The binder covers a patch of short helices and loops on a rhodanese domain-containing protein from Abiotrophia. Arginines and lysines dominate this surface, with an exposed isoleucine among them and acidic residues alongside.

Target sequence: MRELADLRAVEDFKAQNPEGLVIDVRSQADYEEGHMEGALHHPEETILTDLADRDKTLPIAVYCNRGIKSRRVAQSLEAAGFSNIYNYTPGLKG

The binder is a nanobody, with this starting sequence: EVQLVESGGGLVQAGGSLRLSCAASGFTFPIDDMYWYRQAPGKEREWVAAISSGGIPQYADSVKGRFTISRDNSKNTVYLQMNSLKPEDTAVYYCNVDVKDPSGRELDYWGQGTQVTVSS

In silico complex, binder last:
Amino acid sequence: MRELADLRAVEDFKAQNPEGLVIDVRSQADYEEGHMEGALHHPEETILTDLADRDKTLPIAVYCNRGIKSRRVAQSLEAAGFSNIYNYTPGLKG
Amino acid sequence: EVQLVESGGGLVQAGGSLRLSCAASGFTFPIDDMYWYRQAPGKEREWVAAISSGGIPQYADSVKGRFTISRDNSKNTVYLQMNSLKPEDTAVYYCNVDVKDPSGRELDYWGQGTQVTVSS
Repeated sequence: MRELADLRAVEDFKAQNPEGLVIDVRSQADYEEGHMEGALHHPEETILTDLADRDKTLPIAVYCNRGIKSRRVAQSLEAAGFSNIYNYTPGLKG
Repeated sequence: EVQLVESGGGLVQAGGSLRLSCAASGFTFPIDDMYWYRQAPGKEREWVAAISSGGIPQYADSVKGRFTISRDNSKNTVYLQMNSLKPEDTAVYYCNVDVKDPSGRELDYWGQGTQVTVSS
């Protein structure tokens, strides 16, 4: 996976990949309280099932509160065959 | 009353080993991820290791191959086995855990820390 080191890197990802997804992997309650503009919600527990039918080359950036849980999610997505995964390293609290 | 109590810190020579423990008590909901962080003098707190409720470990690059995180869910306790210690590992080590509150929000709790000093 590639690391997105700051919010500018996230905006560059969106600009370079208009078909790409930004995914919040936190709980529903955290997502409802506030999330990145345009982010989809797929918690860690369901993301592999939720994305099972998606194109494996689709650019996907994942984030959480600290970048640690989302890094584990990014690794799981790569193990499932996704080839274009990014992790937002700082997280929303970071 | 929620408590996180770290133990096992101390002074050790370079190349030595220490085992840290953090016992969590007073939680009414299951603990999710458990973490070790550290903070050296004059530096920002940094993540060291994490372990999921299912026992999946993650490590910072600086400690891979030397440190092992584990947990005992029956005791709500997380451990950090630290081998091949270097002076650069000198820091206060903090336990941190994630818990969901009744509304489903993830909250985190911190211990008070335990000092690890590695002499050359």

Residues are numbered sequentially along each chain, not by an antibody scheme. All structures here, and all verdicts on whether binding rises, falls or holds, come from computation rather than measurement. Each round modifies the current lead, initially the starting design, and is compared with it. Changed residues always belong to the binder.

What happens when CDR3 receives Asp98→Gly, Ser103→Gly and Asp108→Leu together?

Prediction: The trio is expected to reduce affinity. Both aspartates form salt bridges with target Arg66, and Asp108 also pairs with Lys93. Gly98 makes no lasting contact, Leu108 merely rests against Arg66, and position 103 still only grazes Ala29. Lost charge pairing is a plausible cause, though no change is isolated.

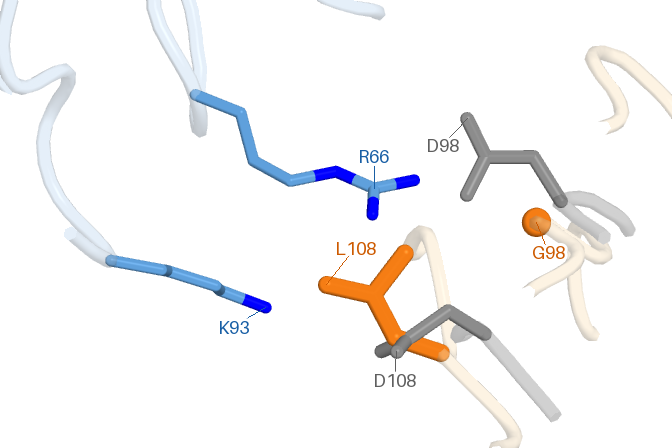
Asp108→Leu and Asp98→Gly near target Arg66 and Lys93, with old side chains gray, new ones orange and target residues blue. Each close-up shows one of several predicted models, with close polar atoms joined by dashes; the text goes by what most predictions agree on, which may be fewer bonds.

How does Arg105→Leu, in CDR3, affect binding?

Prediction: This change is expected to enhance affinity, and it becomes the current lead. Arg105 lies against target Glu33 and forms a salt bridge with it, whereas leucine settles against Ala29 and Asp30. Elsewhere, binder Asp108 stops packing against Arg66. Nonpolar contact on this helix seems able to repay the loss of an ion pair.

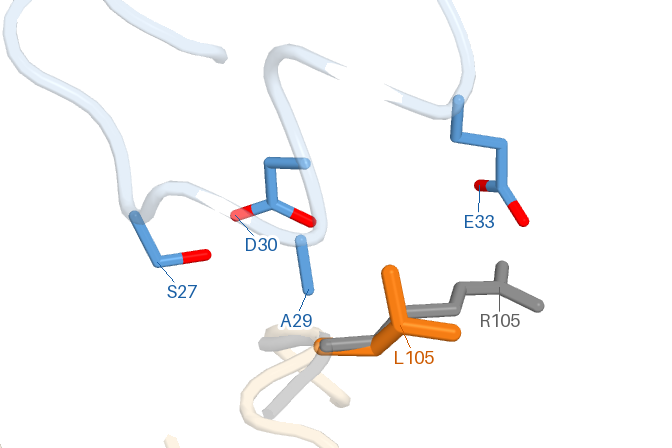
Arg105→Leu with target Ser27, Ala29, Asp30 and Glu33.

What does Asp33→Pro do in CDR1?

Prediction: It is expected to reduce affinity sharply. Asp33 makes a salt bridge with target Arg72, but the proline variant cannot be placed reliably on the target. Proline removes the charge and the backbone NH and restricts the chain, so a distorted loop may matter as much as the missing bridge.

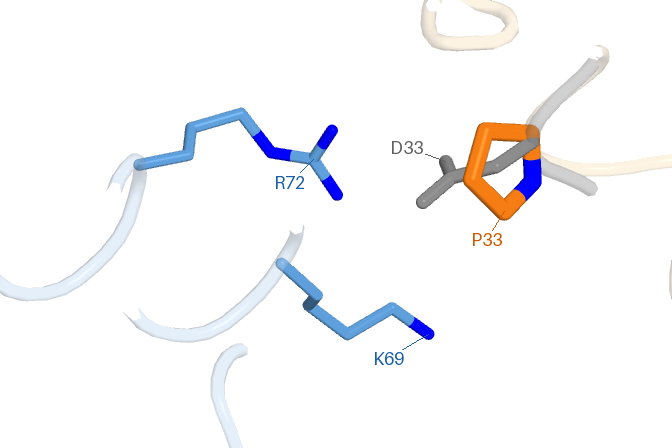
Asp33→Pro, laid onto the earlier pose, with target Lys69 and Arg72.

What follows from Ser52→Gln in CDR2?

Prediction: Glutamine is expected to reduce affinity. Serine only brushes target Arg72, while the longer side chain presses against it. Binder Asp33 and Asp98 gain contacts with Lys69, but Tyr35 loses its packing against Arg66. A larger residue here may unsettle neighbouring interactions.

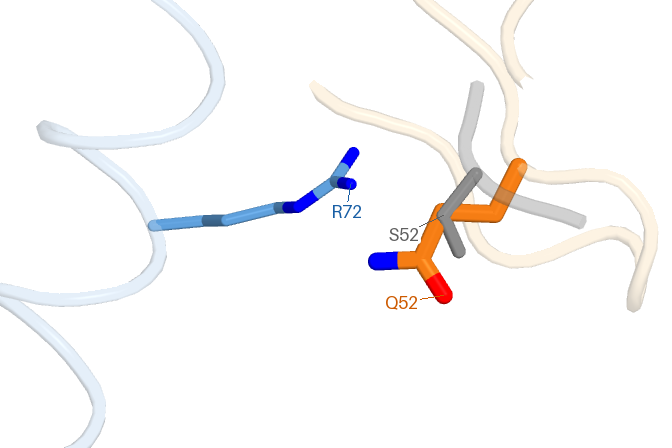
Ser52→Gln beside target Arg72.

How does the design respond to Asp32→Leu in CDR1?

Prediction: The swap is expected to reduce affinity. The aspartate's salt bridge with target Lys69 disappears, and leucine finds no steady partner. Binder Asp108 regains packing against Arg66, apparently too little to compensate. Position 32 seems to contribute through its charge.

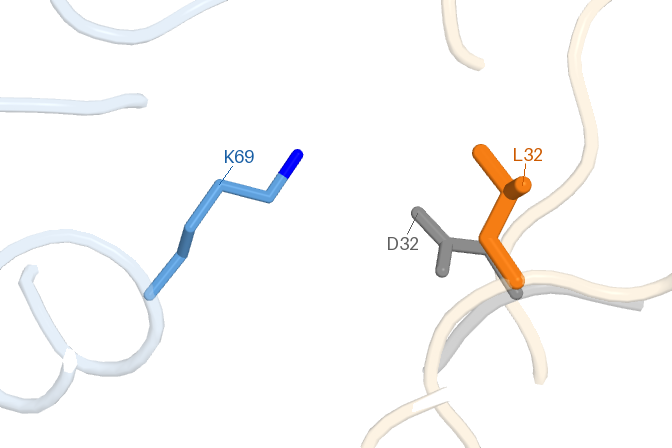
Asp32→Leu near target Lys69.

What is the effect of Asp108→Tyr in CDR3?

Prediction: Tyrosine is expected to enhance affinity greatly, and the current lead now carries it along with Leu105. In place of a salt bridge to target Arg66, it lies against that arginine and hydrogen-bonds to Asn65. Binder Asp98 switches its bridge from Arg66 to Lys69, and Asp33 gains packing against Lys69. An aromatic ring offers arginine a broad face, which may explain the benefit.

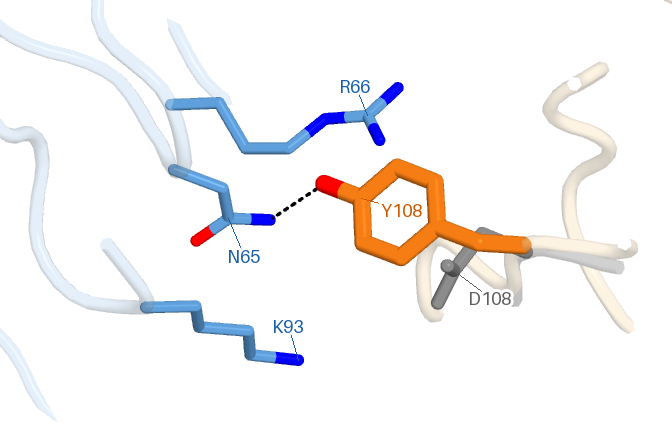
Asp108→Tyr with target Asn65, Arg66 and Lys93.

What about Tyr35→Trp in CDR1?

Prediction: The larger ring is expected to reduce affinity. Like tyrosine, tryptophan sits against target Arg66 and Ile68, and it also reaches Lys69. However, binder Asp32 loses its salt bridge to that lysine, suggesting that the added bulk disturbs a useful pairing.

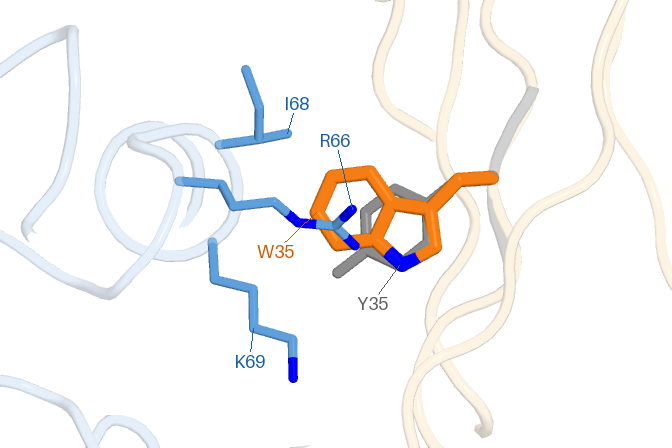
Tyr35→Trp with target Arg66, Ile68 and Lys69.

How does Gln58→Trp fare in CDR2?

Prediction: It is expected to reduce affinity. Tryptophan keeps the hydrogen bond to the target's Ile68 backbone and the packing against Ile68 and Arg72, but drops glutamine's hydrogen bond to Arg72. Binder Asp33, Tyr37 and Trp47 gain contacts, while Tyr35 loses Arg66 and Glu106 loses its backbone bond to Asp30. Glutamine's slim, polar side chain probably fits better.

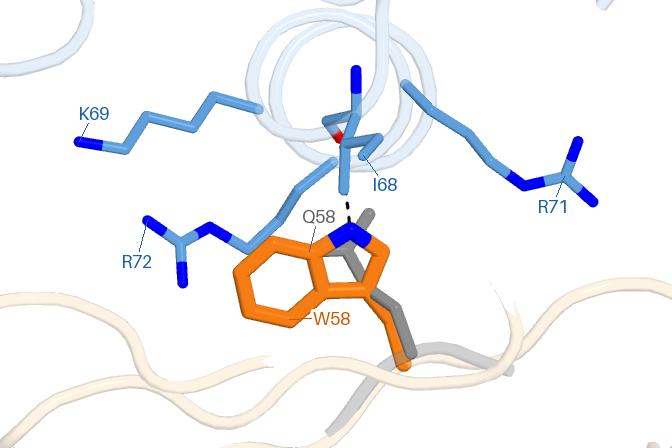
Gln58→Trp with target Ile68, Lys69, Arg71 and Arg72.

What comes of Gly104→Ile in CDR3?

Prediction: Isoleucine is expected to reduce affinity substantially. The glycine backbone hydrogen-bonds to target Ser27, whereas isoleucine holds no stable contact and the binder shifts position. New contacts form with Arg66 and Arg72, but binder Asp98 loses its bridge to Lys69. The loop may need glycine's small size or backbone freedom to approach Ser27.

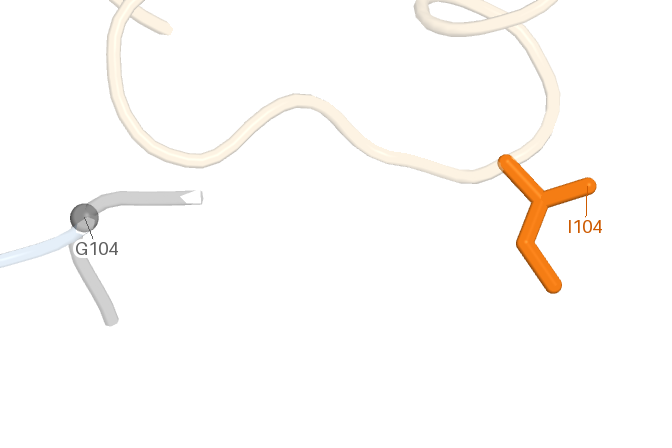
Gly104→Ile, with the old binder laid onto the new pose and no target residue close enough to draw.

What if Asp33→Glu in CDR1 accompanies Gly104→Leu and Glu106→Gly in CDR3?

Prediction: Together they are expected to reduce affinity by a wide margin. Binder Glu33 keeps the bridge to target Arg72 but not the packing against Lys69. Leu104 loses the Ser27 bond, and Gly106 gives up glutamate's hydrogen bonds to Asp30 and Asn65 and its bridge to Lys69. The pose moves, as it does with Ile104, though blame cannot be assigned to one change.

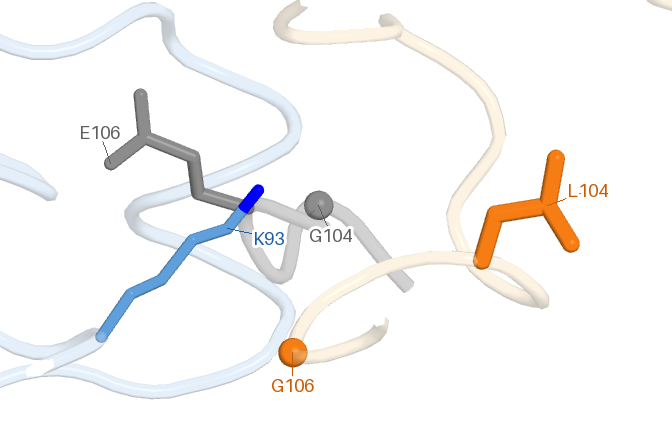
Glu106→Gly and Gly104→Leu, with the old binder laid onto the new pose and target Lys93 drawn.

How do Ser52→Leu in CDR2 and Ser103→Asp and Tyr108→Phe in CDR3 combine?

Prediction: This set is expected to reduce affinity severely. No dependable binding pose emerges. The serines only skim target Arg72 and Ala29, while Tyr108 hydrogen-bonds to Asn65, which phenylalanine cannot do. The missing hydroxyl, bulk at 52 or a new negative charge near the target's acidic helix could each contribute.

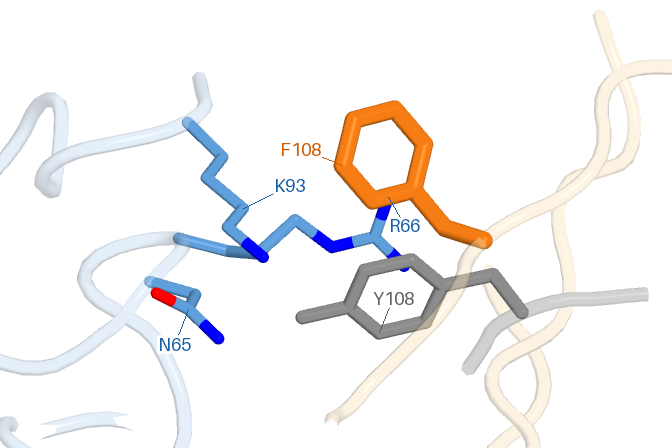
Tyr108→Phe with target Asn65, Arg66 and Lys93.

What results from Asp32→Asn and Tyr35→His in CDR1, plus Ser103→Pro in CDR3?

Prediction: The combination is expected to reduce affinity greatly. Its placement on the target is too uncertain to read contacts from. Asparagine lacks the charge that pairs with target Lys69, histidine offers less surface to Arg66 and Ile68, and proline may constrain the loop beside binder Gly104. Their effects cannot be separated.

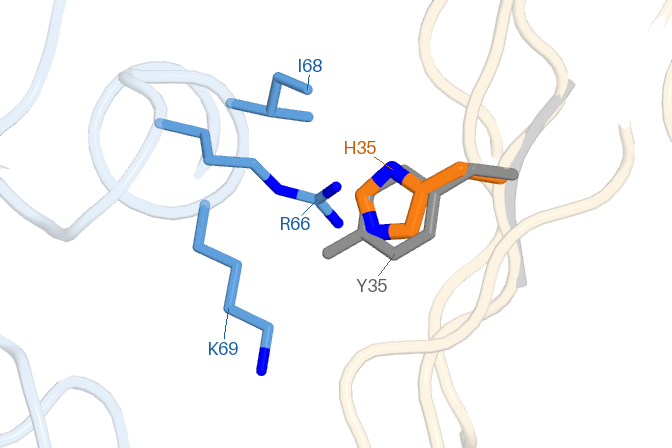
Tyr35→His, laid onto the earlier pose, with target Arg66, Ile68 and Lys69.

What does Ser52→Glu bring to CDR2?

Prediction: Glutamate is expected to reduce affinity. It turns serine's faint touch on target Arg72 into packing and a salt bridge, and binder Lys100 gains a bridge to Glu45. Yet binder Gln58 loses its hydrogen bond to Arg72, and Glu106 its backbone bond to Asp30. As with glutamine, a longer side chain here seems to cost more than it adds.

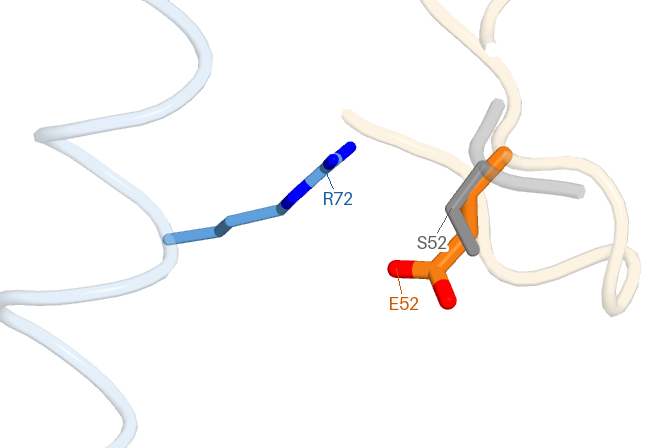
Ser52→Glu beside target Arg72.

What happens with Asp33→Leu in CDR1 and Leu105→Arg and Leu107→Ile in CDR3?

Prediction: These changes are expected to enhance affinity, and all three enter the current lead. Leu33 lies against target Lys69 and Arg72, whose long aliphatic stems can suit a nonpolar partner. Binder Asp32 moves from Lys69 to take over the Arg72 salt bridge, and Gln58 turns from Arg72 to Arg71. Arg105 trades leucine's wider packing for its original bridge to Glu33, and position 107 stays out of steady contact. No single change earns the credit, particularly as leucine outperforms arginine at 105 in the earlier background.

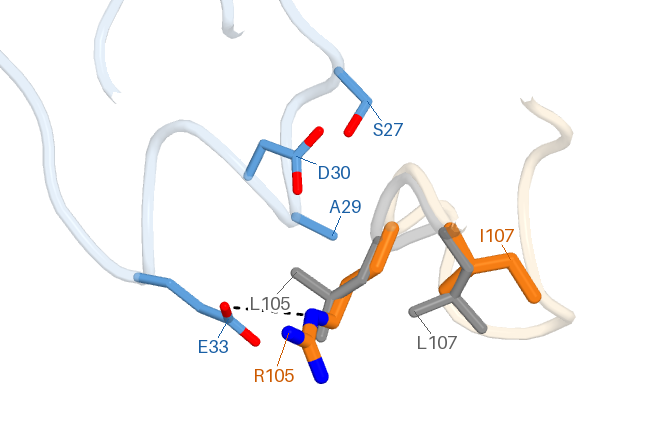
Leu105→Arg and Leu107→Ile with target Ser27, Ala29, Asp30 and Glu33.

How do Leu33→Tyr in CDR1 and Arg105→Gln and Tyr108→Asp in CDR3 play out?

Prediction: They are expected to reduce affinity steeply. The model finds no trustworthy arrangement for the complex. Tyrosine may crowd target Lys69 and Arg72, glutamine cannot form a salt bridge with Glu33, and aspartate removes the ring now resting against Arg66 and Lys93. That reversal undoes a large predicted gain, making it a likely contributor.

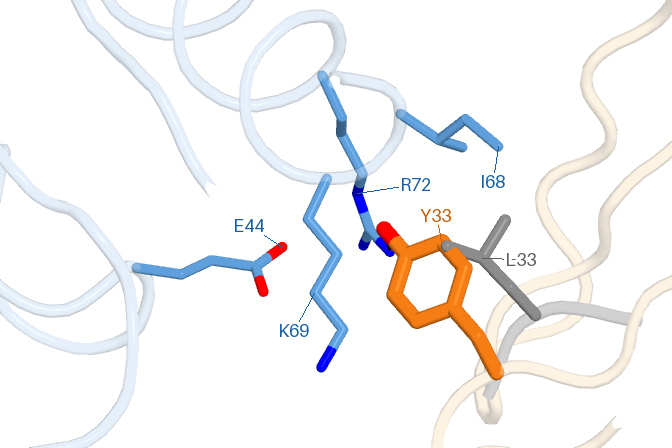
Leu33→Tyr with target Glu44, Ile68, Lys69 and Arg72.

What is the consequence of Glu106→Pro in CDR3?

Prediction: Proline is expected to reduce affinity drastically. The variant has no reliable docked position. Despite lying near the like charge of target Asp30, Glu106 hydrogen-bonds to it through its backbone, bonds to Asn65 and bridges to Lys69. Proline has neither a carboxylate nor a backbone NH, so it probably dismantles this network and may also bend the loop.

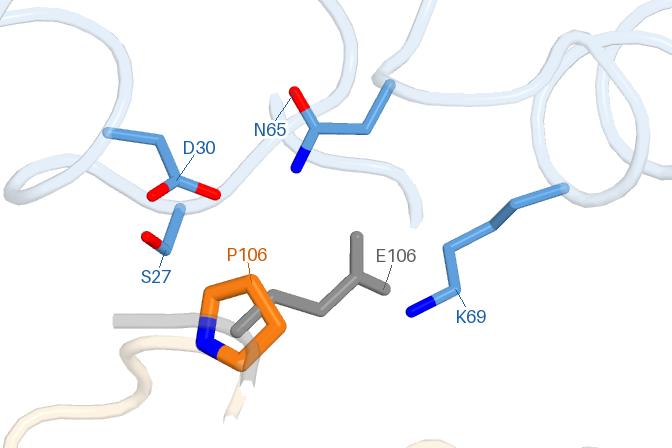
Glu106→Pro with target Ser27, Asp30, Asn65 and Lys69.

What about Asp32→Asn in CDR1 with Asp98→Leu and Ser103→Ala in CDR3?

Prediction: This grouping is expected to reduce affinity markedly. Its binding geometry is left unresolved. In the current lead, Asp32 pairs with target Arg72 and Asp98 with Arg66 and Lys69, while Ser103 scarcely meets Ala29. Neutralising both acids opposite this basic patch is the likeliest explanation, though it is not tested alone.

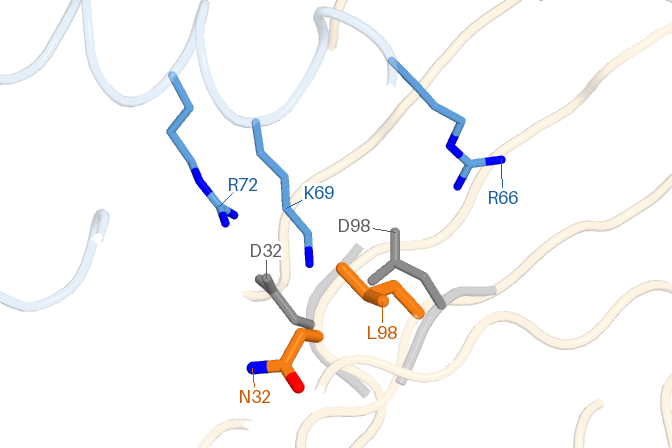
Asp98→Leu and Asp32→Asn, laid onto the earlier pose, with target Arg66, Lys69 and Arg72.

How does the design take Gln58→Asp in CDR2 with Glu106→Thr and Tyr108→Ala in CDR3?

Prediction: The three are expected to reduce affinity heavily. No credible pose is found. Aspartate may be too short to reach the target's Ile68 backbone and Arg71, threonine lacks the charge for Lys69, and alanine cannot cover Arg66 and Lys93. Any of these losses could matter.

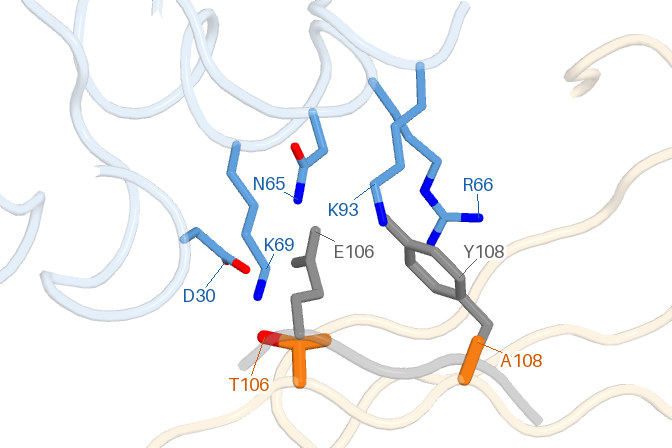
Glu106→Thr and Tyr108→Ala, laid onto the earlier pose, with target Asp30, Asn65, Arg66, Lys69 and Lys93.

The best design overall differs from the start by Asp33→Leu, Leu107→Ile and Asp108→Tyr, with position 105 back at arginine. Its interface is modelled with confidence, and it is expected to enhance affinity greatly over the starting design.

Its sequence is: EVQLVESGGGLVQAGGSLRLSCAASGFTFPIDLMYWYRQAPGKEREWVAAISSGGIPQYADSVKGRFTISRDNSKNTVYLQMNSLKPEDTAVYYCNVDVKDPSGREIYYWGQGTQVTVSS

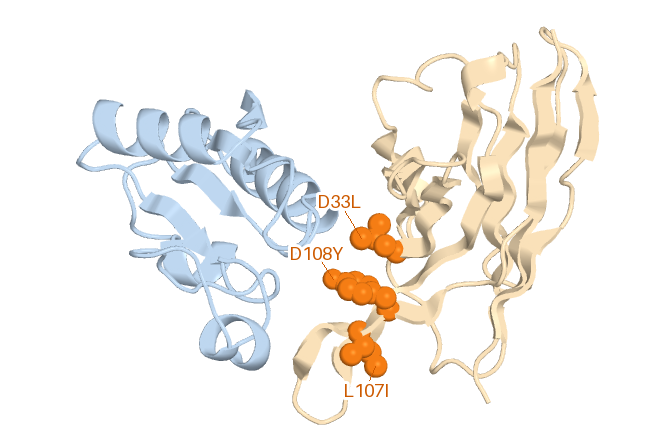
The whole final complex, with the target pale blue, the binder pale orange and side chains that differ from the start as orange spheres.

The predictions favor a binder that meets the target's Arg66, Lys69 and Arg72 with both charge and packing. Acids at binder positions 32, 98 and 106 supply the salt bridges. Tyrosine at 108, the clearest single gain, covers Arg66 and Lys93, and leucine at 33 is accommodated when Asp32 pairs with Arg72. Tyr35 and framework Trp47 cover target Ile68, Tyr37 and Asn96 hydrogen-bond to Arg66, and Gln58 bonds to the Ile68 backbone and Arg71. Toward the acidic side, the predictions favor glycine at 104 for reaching Ser27, and accept either leucine or arginine at 105, depending on the other changes present.

They disfavor proline at 33 or 106, bulk at 104, tryptophan at 35 or 58, longer side chains in place of Ser52, and removal of the acids at 32, 98 and 106. On this surface, an added contact often fails to help when it displaces an existing one.